Scientist: The target is a DUF1311 domain-containing protein from Undibacterium, possibly just one domain of it: MKKSLLFKYLATGIFALSASMSWAAQSAAVCTNTKDNAELMECLNEQINLRAAKLRKYLAAARKLEKMAGGTDKELVETQKIWTKYSDQHCEYVFRREPGTSRYRYSAECQIRMLDDRIYEIWVDYLAYYDERNPLLPNPKK

The starting design is a nanobody, numbered sequentially along its chain: DVQLVESGGGLVQPGGSLRLSCAASESIVDFYSLAWYRQGPGEQRELVAVIFVSGSIYYADSVKGRFTISRDNAKNMVYLLMSNLRPEDTAVYYCNRFGYEPWGQGTQVTVSS

How does it sit?

Colleague: It lies against the target's helices. CDR1 meets target Lys81, Thr84, Lys85 and Asp88, while CDR2 reaches along to Glu92, Phe95 and Tyr104. In CDR3, binder Arg97 forms a salt bridge with Asp88, and the following residues cover Phe95 and a patch around Ile48 and Asn49. All structures and outcomes here are computed predictions, with nothing measured in an assay.

Scientist: What does S33N do in CDR1?

Colleague: It ranks far better and becomes the running best. Binder Ser33 hydrogen-bonds to target Asp88 through its backbone only. Asparagine keeps that bond, packs against Asp88 and bonds to its backbone, probably because the amide reaches further than a hydroxyl. Binder Gly99 also gains a backbone bond to target Asn49.

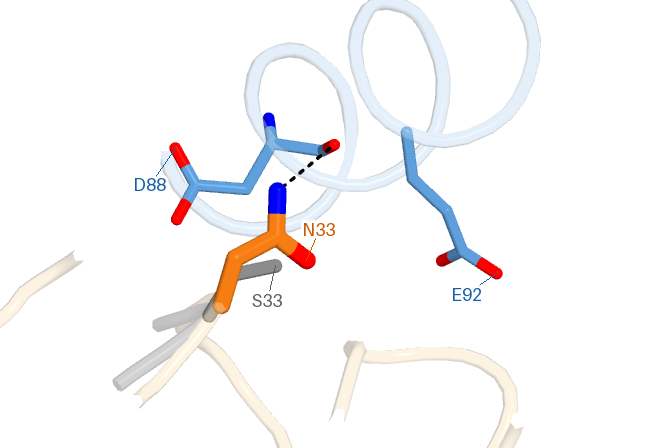
S33N beside target Asp88 and Glu92, with the old side chain gray, the new one orange and target residues blue. The close-ups each come from a single predicted structure, whose polar contacts are dashed; the description keeps to bonds found in a majority of the models.

Scientist: And F52R/R97N/Y100R, across CDR2 and CDR3?

Colleague: The design ranks far worse, with no reliable placement on the target. In the running best, binder Phe52 rests on target Glu92 and Phe95, and Arg97 pairs with Asp88. Binder Tyr100 lies against target Ile48, Ala52 and Leu115 and hydrogen-bonds to Gln111. Both rings and the charge at 97 go together, so the blame can't be divided.

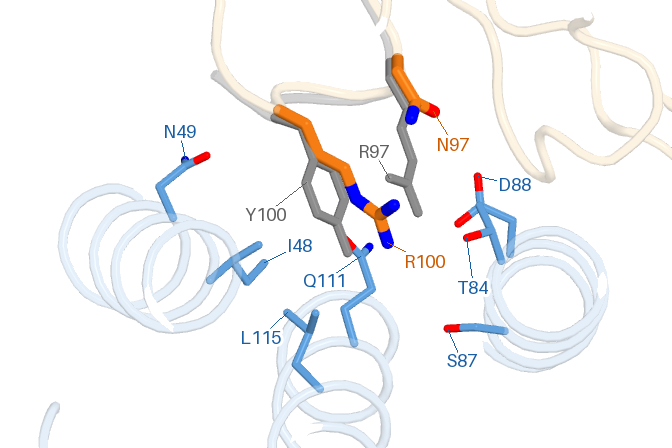
Y100R and R97N, laid onto the earlier pose, near target Ile48, Asp88 and Gln111.

Scientist: How does D30W/F31E/Y100I fare?

Colleague: Far worse in the ranking, and its position is uncertain too. Binder Asp30 only grazes target Lys85, but Phe31 packs along Lys81 and Lys85. Lysine's long hydrocarbon stem can favor a ring, so an opposite charge may be a poor substitute. Losing Tyr100 or adding tryptophan's bulk could also be responsible.

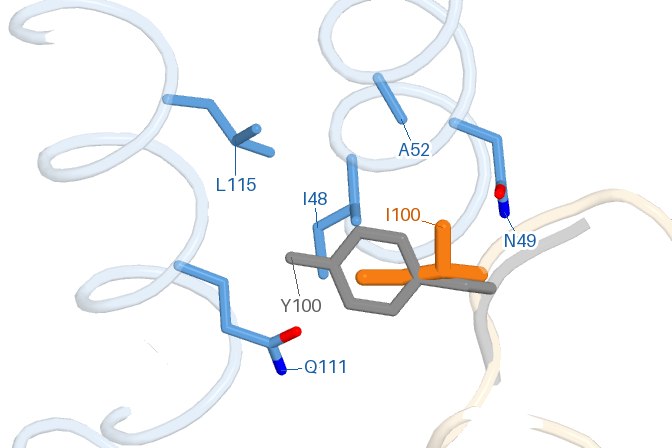
Y100I near target Ile48, Ala52, Gln111 and Leu115.

Scientist: What about S54K alone, in CDR2?

Colleague: It is predicted to impair binding severely, leaving no dependable pose. Binder Ser54 hydrogen-bonds to target Glu92 through both backbone and hydroxyl. Lysine would complement that charge, but is probably too long to preserve such a close fit.

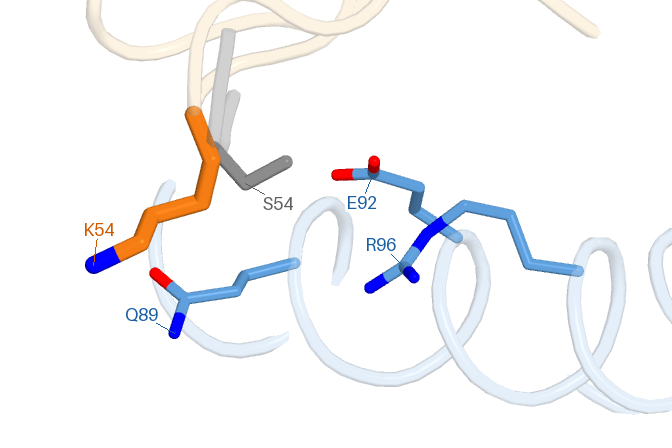
S54K near target Gln89, Glu92 and Arg96.

Scientist: What comes of F31L/V53I/Y58F?

Colleague: That round ranks far worse. Binder Leu31 only skims the lysines that phenylalanine packed against. Ile53 still meets target Lys85, Asp88 and Gln89, but lacks Val53's backbone bond to Glu92. Phe58 stays on target Phe95 without tyrosine's hydrogen bond to Tyr104, and binder Tyr100 leaves Leu115. The loosening is widespread, with no single cause isolated.

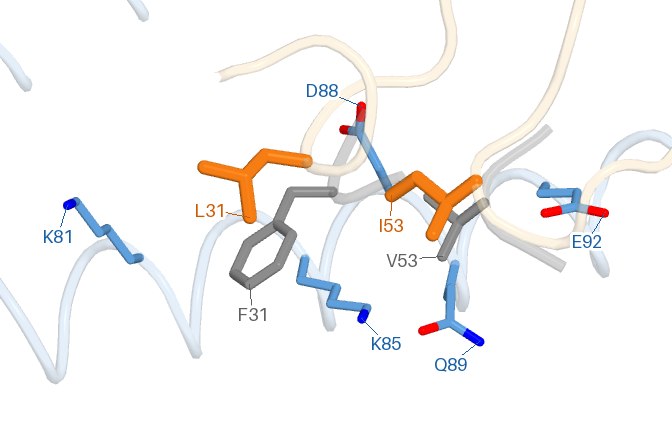
V53I and F31L near target Lys81, Lys85, Asp88, Gln89 and Glu92.

Scientist: And S54R?

Colleague: Arginine ranks far worse as well, and the binder can't be placed with confidence. As with lysine, charge seemingly can't make up for serine's short-range bonds to target Glu92.

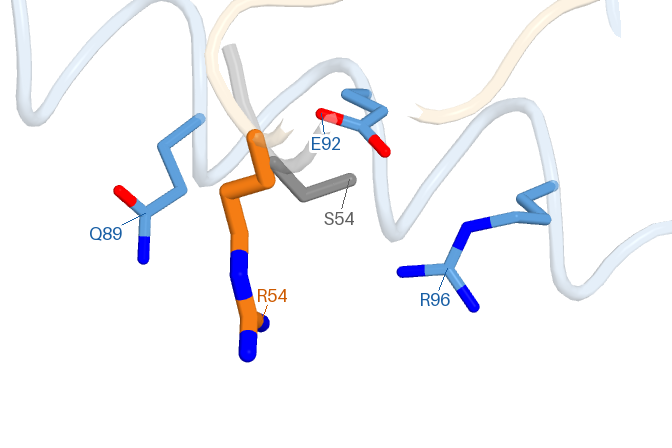
S54R near target Gln89, Glu92 and Arg96.

Scientist: Where does F31L/Y100R/E101G land?

Colleague: Far below the running best. Binder Leu31 again makes only glancing contact, and Arg100 retains just target Ile48 from tyrosine's patch. Gly101 keeps the backbone bond to target Asn49 but loses glutamate's packing there. Binder Val53 also slips off Asp88 and Gln89, and Gly99 loses its bond to Asn49. The missing rings are plausible causes, though neither is tested alone here.

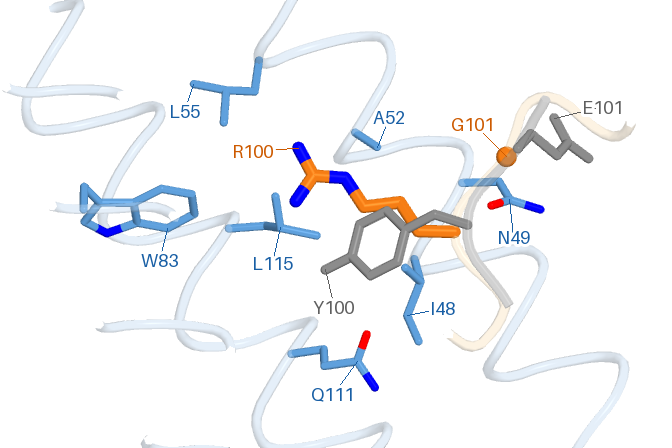
Y100R and E101G near target Ile48, Asn49, Ala52, Gln111 and Leu115.

Scientist: What happens with G99F in CDR3?

Colleague: It is predicted to improve binding, so it joins S33N in the running best. Binder Gly99 offers only a backbone bond to target Asn49. Phenylalanine keeps that and settles against Ile48, Ser107 and Ala108, while binder Phe98 gains contact with target Tyr104. The ring apparently fills space that glycine left empty.

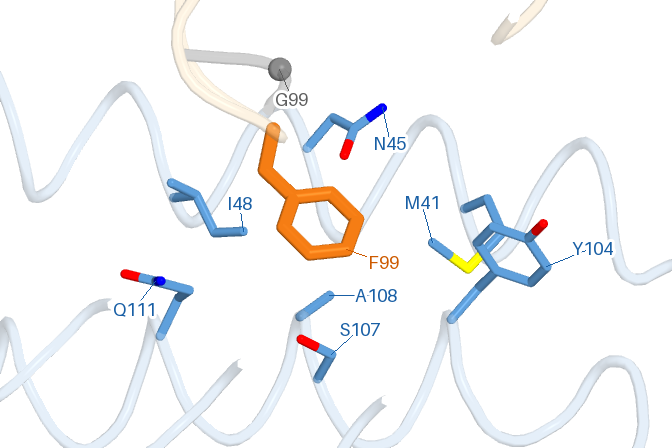
G99F among target residues including Ile48, Tyr104, Ser107 and Ala108.

Scientist: And Y32M/Y58D/E101G on top of that?

Colleague: This ranks better, and all three replacements carry forward. Binder Met32 packs on target Thr84 as tyrosine did, and Gly101 keeps the backbone bond to Asn49, giving up the packing. Asp58 no longer packs against target Tyr104, but still hydrogen-bonds to it, touches Phe95 and adds a salt bridge with Arg103. That bridge is a tempting explanation, but the gain belongs to the set.

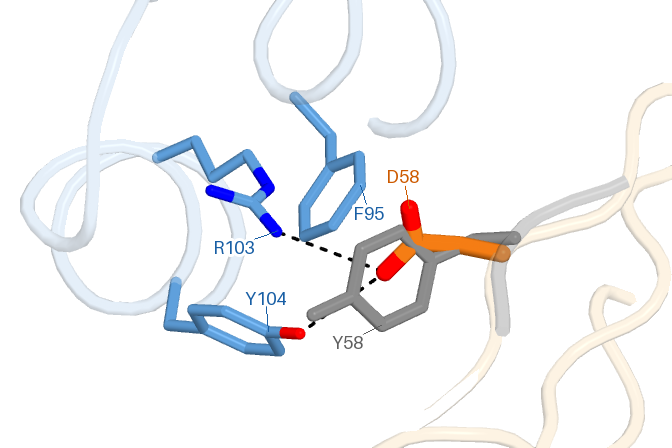
Y58D beside target Phe95, Arg103 and Tyr104.

Scientist: What does adding a hydroxyl with F52Y do?

Colleague: The design ranks worse. Binder Tyr52 keeps target Glu92 and Phe95 and reaches Arg96. Binder Asp58 also gains a salt bridge with Arg96, and Phe99 meets Phe95. However, binder Val53 loses Asp88 and its backbone bond to Glu92, and framework Leu47 comes off target Tyr104. The hydroxyl may shift the binder enough to cost more than it adds.

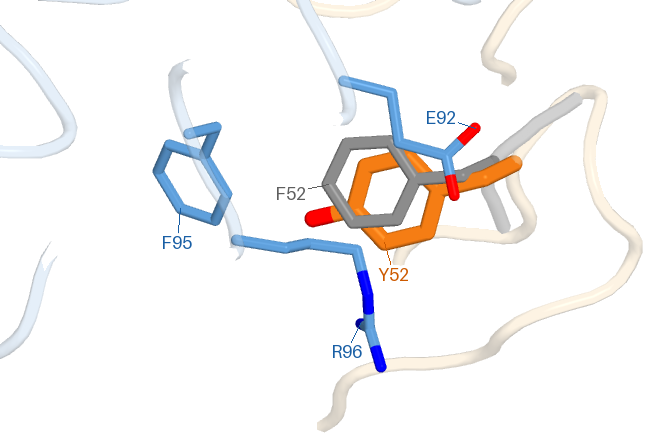
F52Y beside target Glu92, Phe95 and Arg96.

Scientist: How about F98M in CDR3?

Colleague: It ranks about the same, so Phe98 stays. Methionine covers target Phe95 and Tyr104 as phenylalanine does, suggesting that hydrophobic bulk suffices here without a ring.

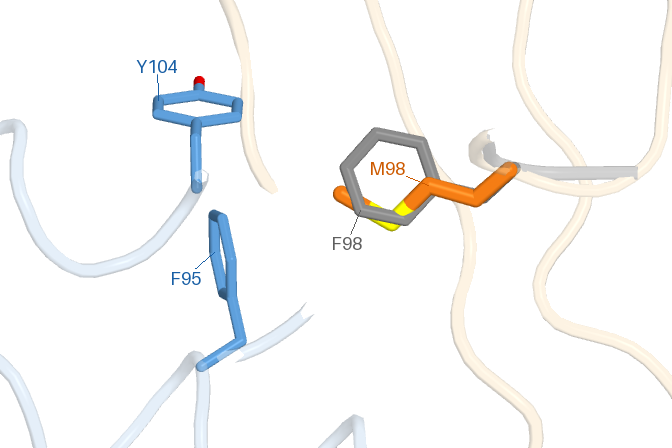
F98M beside target Phe95 and Tyr104.

Scientist: And Y100L?

Colleague: Leucine is predicted to impair binding. It keeps target Ile48, but loses tyrosine's packing on Ala52, Gln111 and Leu115 and the hydrogen bond to Gln111. This isolates position 100, which seems to need the ring's reach, its hydroxyl or both.

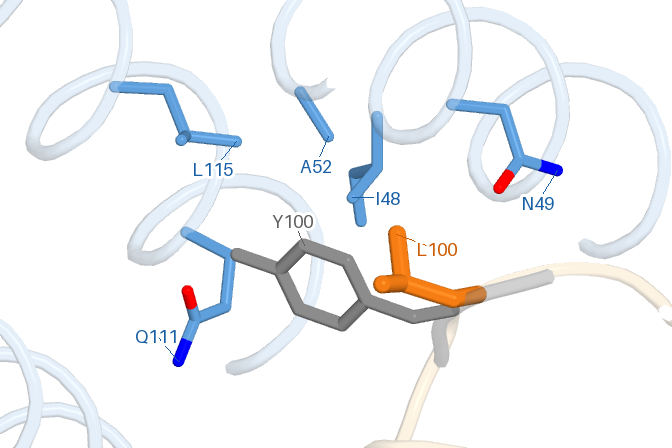
Y100L near target Ile48, Ala52, Gln111 and Leu115.

Scientist: What is the result of R97M?

Colleague: It ranks far worse, and no convincing pose remains. Methionine is long and flexible like arginine, but cannot form the salt bridge with target Asp88. That pairing probably anchors the interface.

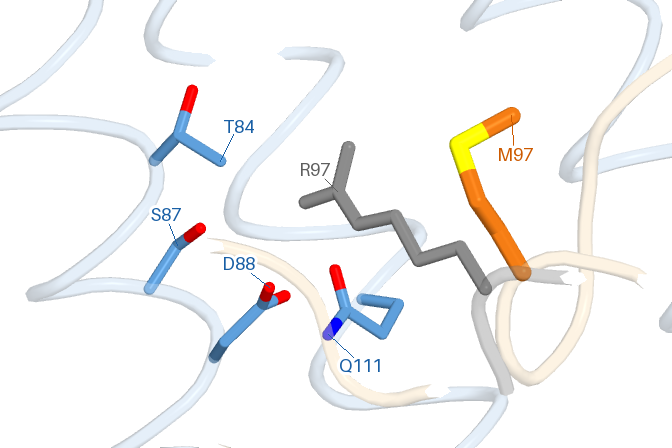
R97M near target Thr84, Ser87, Asp88 and Gln111.

Scientist: How does S54N do?

Colleague: It ranks worse. Binder Asn54 bonds to target Glu92 through its side chain, and binder Ser56 adds a bond there. But the backbone bonds from positions 53 and 54 to Glu92 disappear, as does Val53's packing on Asp88. Even a modestly larger residue seems to unseat this loop.

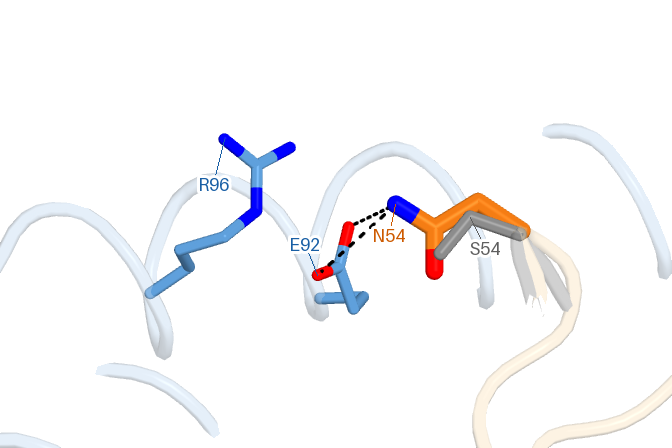
S54N near target Glu92 and Arg96.

Scientist: What about D58Q?

Colleague: The ranking is essentially level, and Asp58 remains. Glutamine keeps target Phe95 and the bond to Tyr104, and exchanges the Arg103 salt bridge for a hydrogen bond. The negative charge appears dispensable.

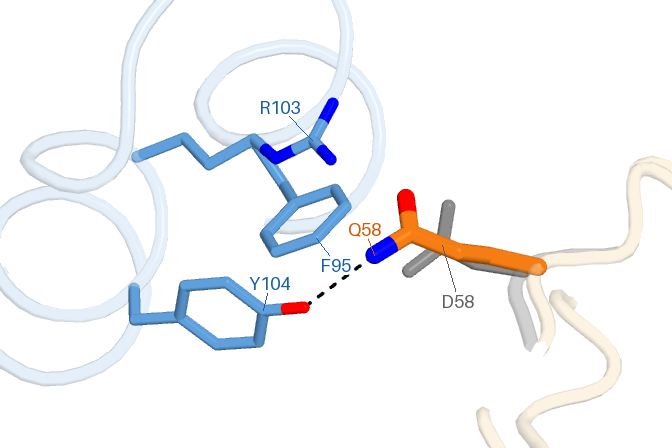
D58Q beside target Phe95, Arg103 and Tyr104.

Scientist: And S54E/S56A/D58N, all in CDR2?

Colleague: Together they are predicted to impair binding. Binder Glu54 keeps the backbone bond to target Glu92 and gains a bond to Gln89, but loses serine's hydroxyl bond and puts acid against acid. Ala56, like serine, hardly meets the target. Asn58 bonds to Arg103 and Tyr104 but leaves Phe95. Binder Arg97 gains a bond to target Ser87, while Val53 loses Asp88 and Gln89. Earlier rounds make position 54 the suspect, without proving it.

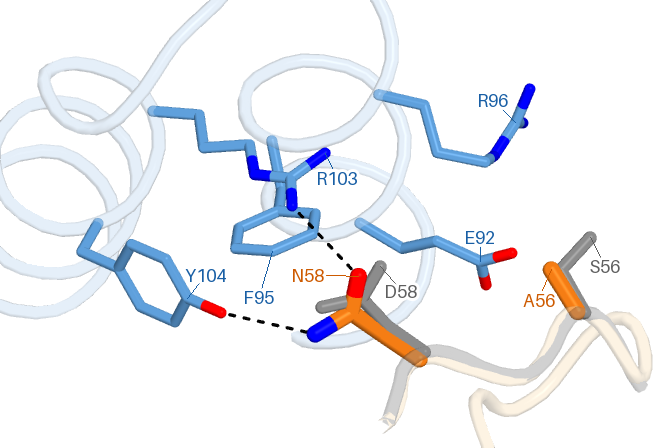
D58N and S56A near target Glu92, Phe95, Arg96, Arg103 and Tyr104.

Scientist: What does D58V do?

Colleague: It ranks much the same, leaving the running best unchanged. Valine keeps only the packing on target Phe95, with no bonds to Arg103 or Tyr104. Those bonds evidently matter less than they seem to, and the contacts don't clearly explain the earlier gain from Y32M/Y58D/E101G.

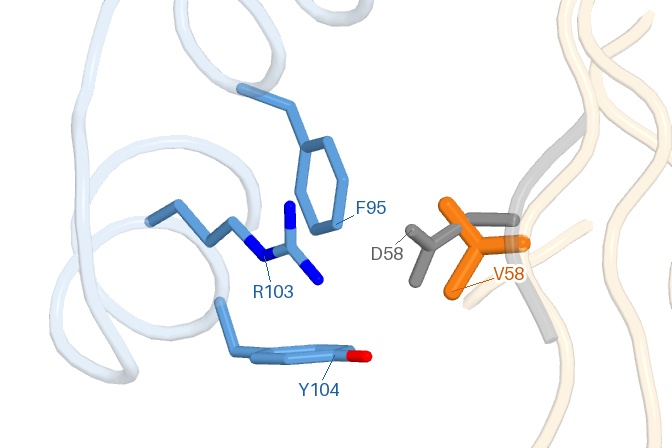
D58V beside target Phe95, Arg103 and Tyr104.

Scientist: Which design is best overall?

Colleague: The one carrying Y32M/S33N/Y58D/G99F/E101G. It ranks far better than the start and has a confidently predicted interface: DVQLVESGGGLVQPGGSLRLSCAASESIVDFMNLAWYRQGPGEQRELVAVIFVSGSIDYADSVKGRFTISRDNAKNMVYLLMSNLRPEDTAVYYCNRFFYGPWGQGTQVTVSS

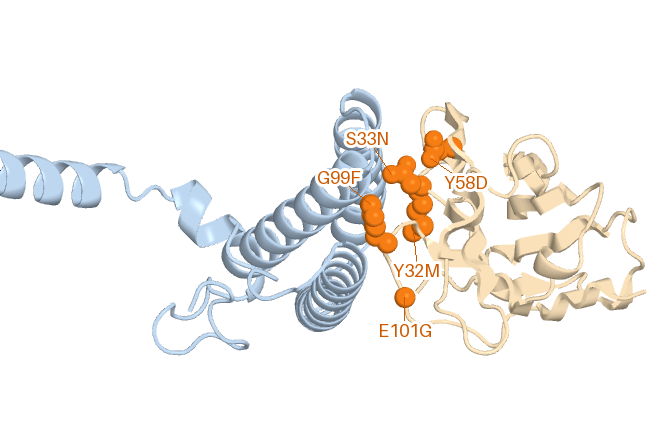
The final complex, with the target pale blue, the binder pale orange and side chains that differ from the start as orange spheres.

Scientist: So what does this target want from a binder?

Colleague: The predictions favor a close grip on two target acids. Asp88 takes a salt bridge from binder Arg97 and hydrogen bonds from Asn33. Glu92 takes bonds from a small Ser54 and the Val53 backbone, with Phe52 alongside.

They also favor rings on the neighboring patch, with binder Phe99 against target Ile48, Ser107 and Ala108, and Tyr100 spanning Ile48 to Gln111 and Leu115. Binder Phe31 on the target lysines looks worth keeping, though it only changes alongside other replacements. Position 98 accepts phenylalanine or methionine, and 58 accepts aspartate, glutamine or valine.

They disfavor removing Arg97's charge, enlarging Ser54, trading Tyr100 for leucine or adding a hydroxyl to Phe52. New contacts are a poor bargain in these models when they come with losing the backbone bonds to target Glu92.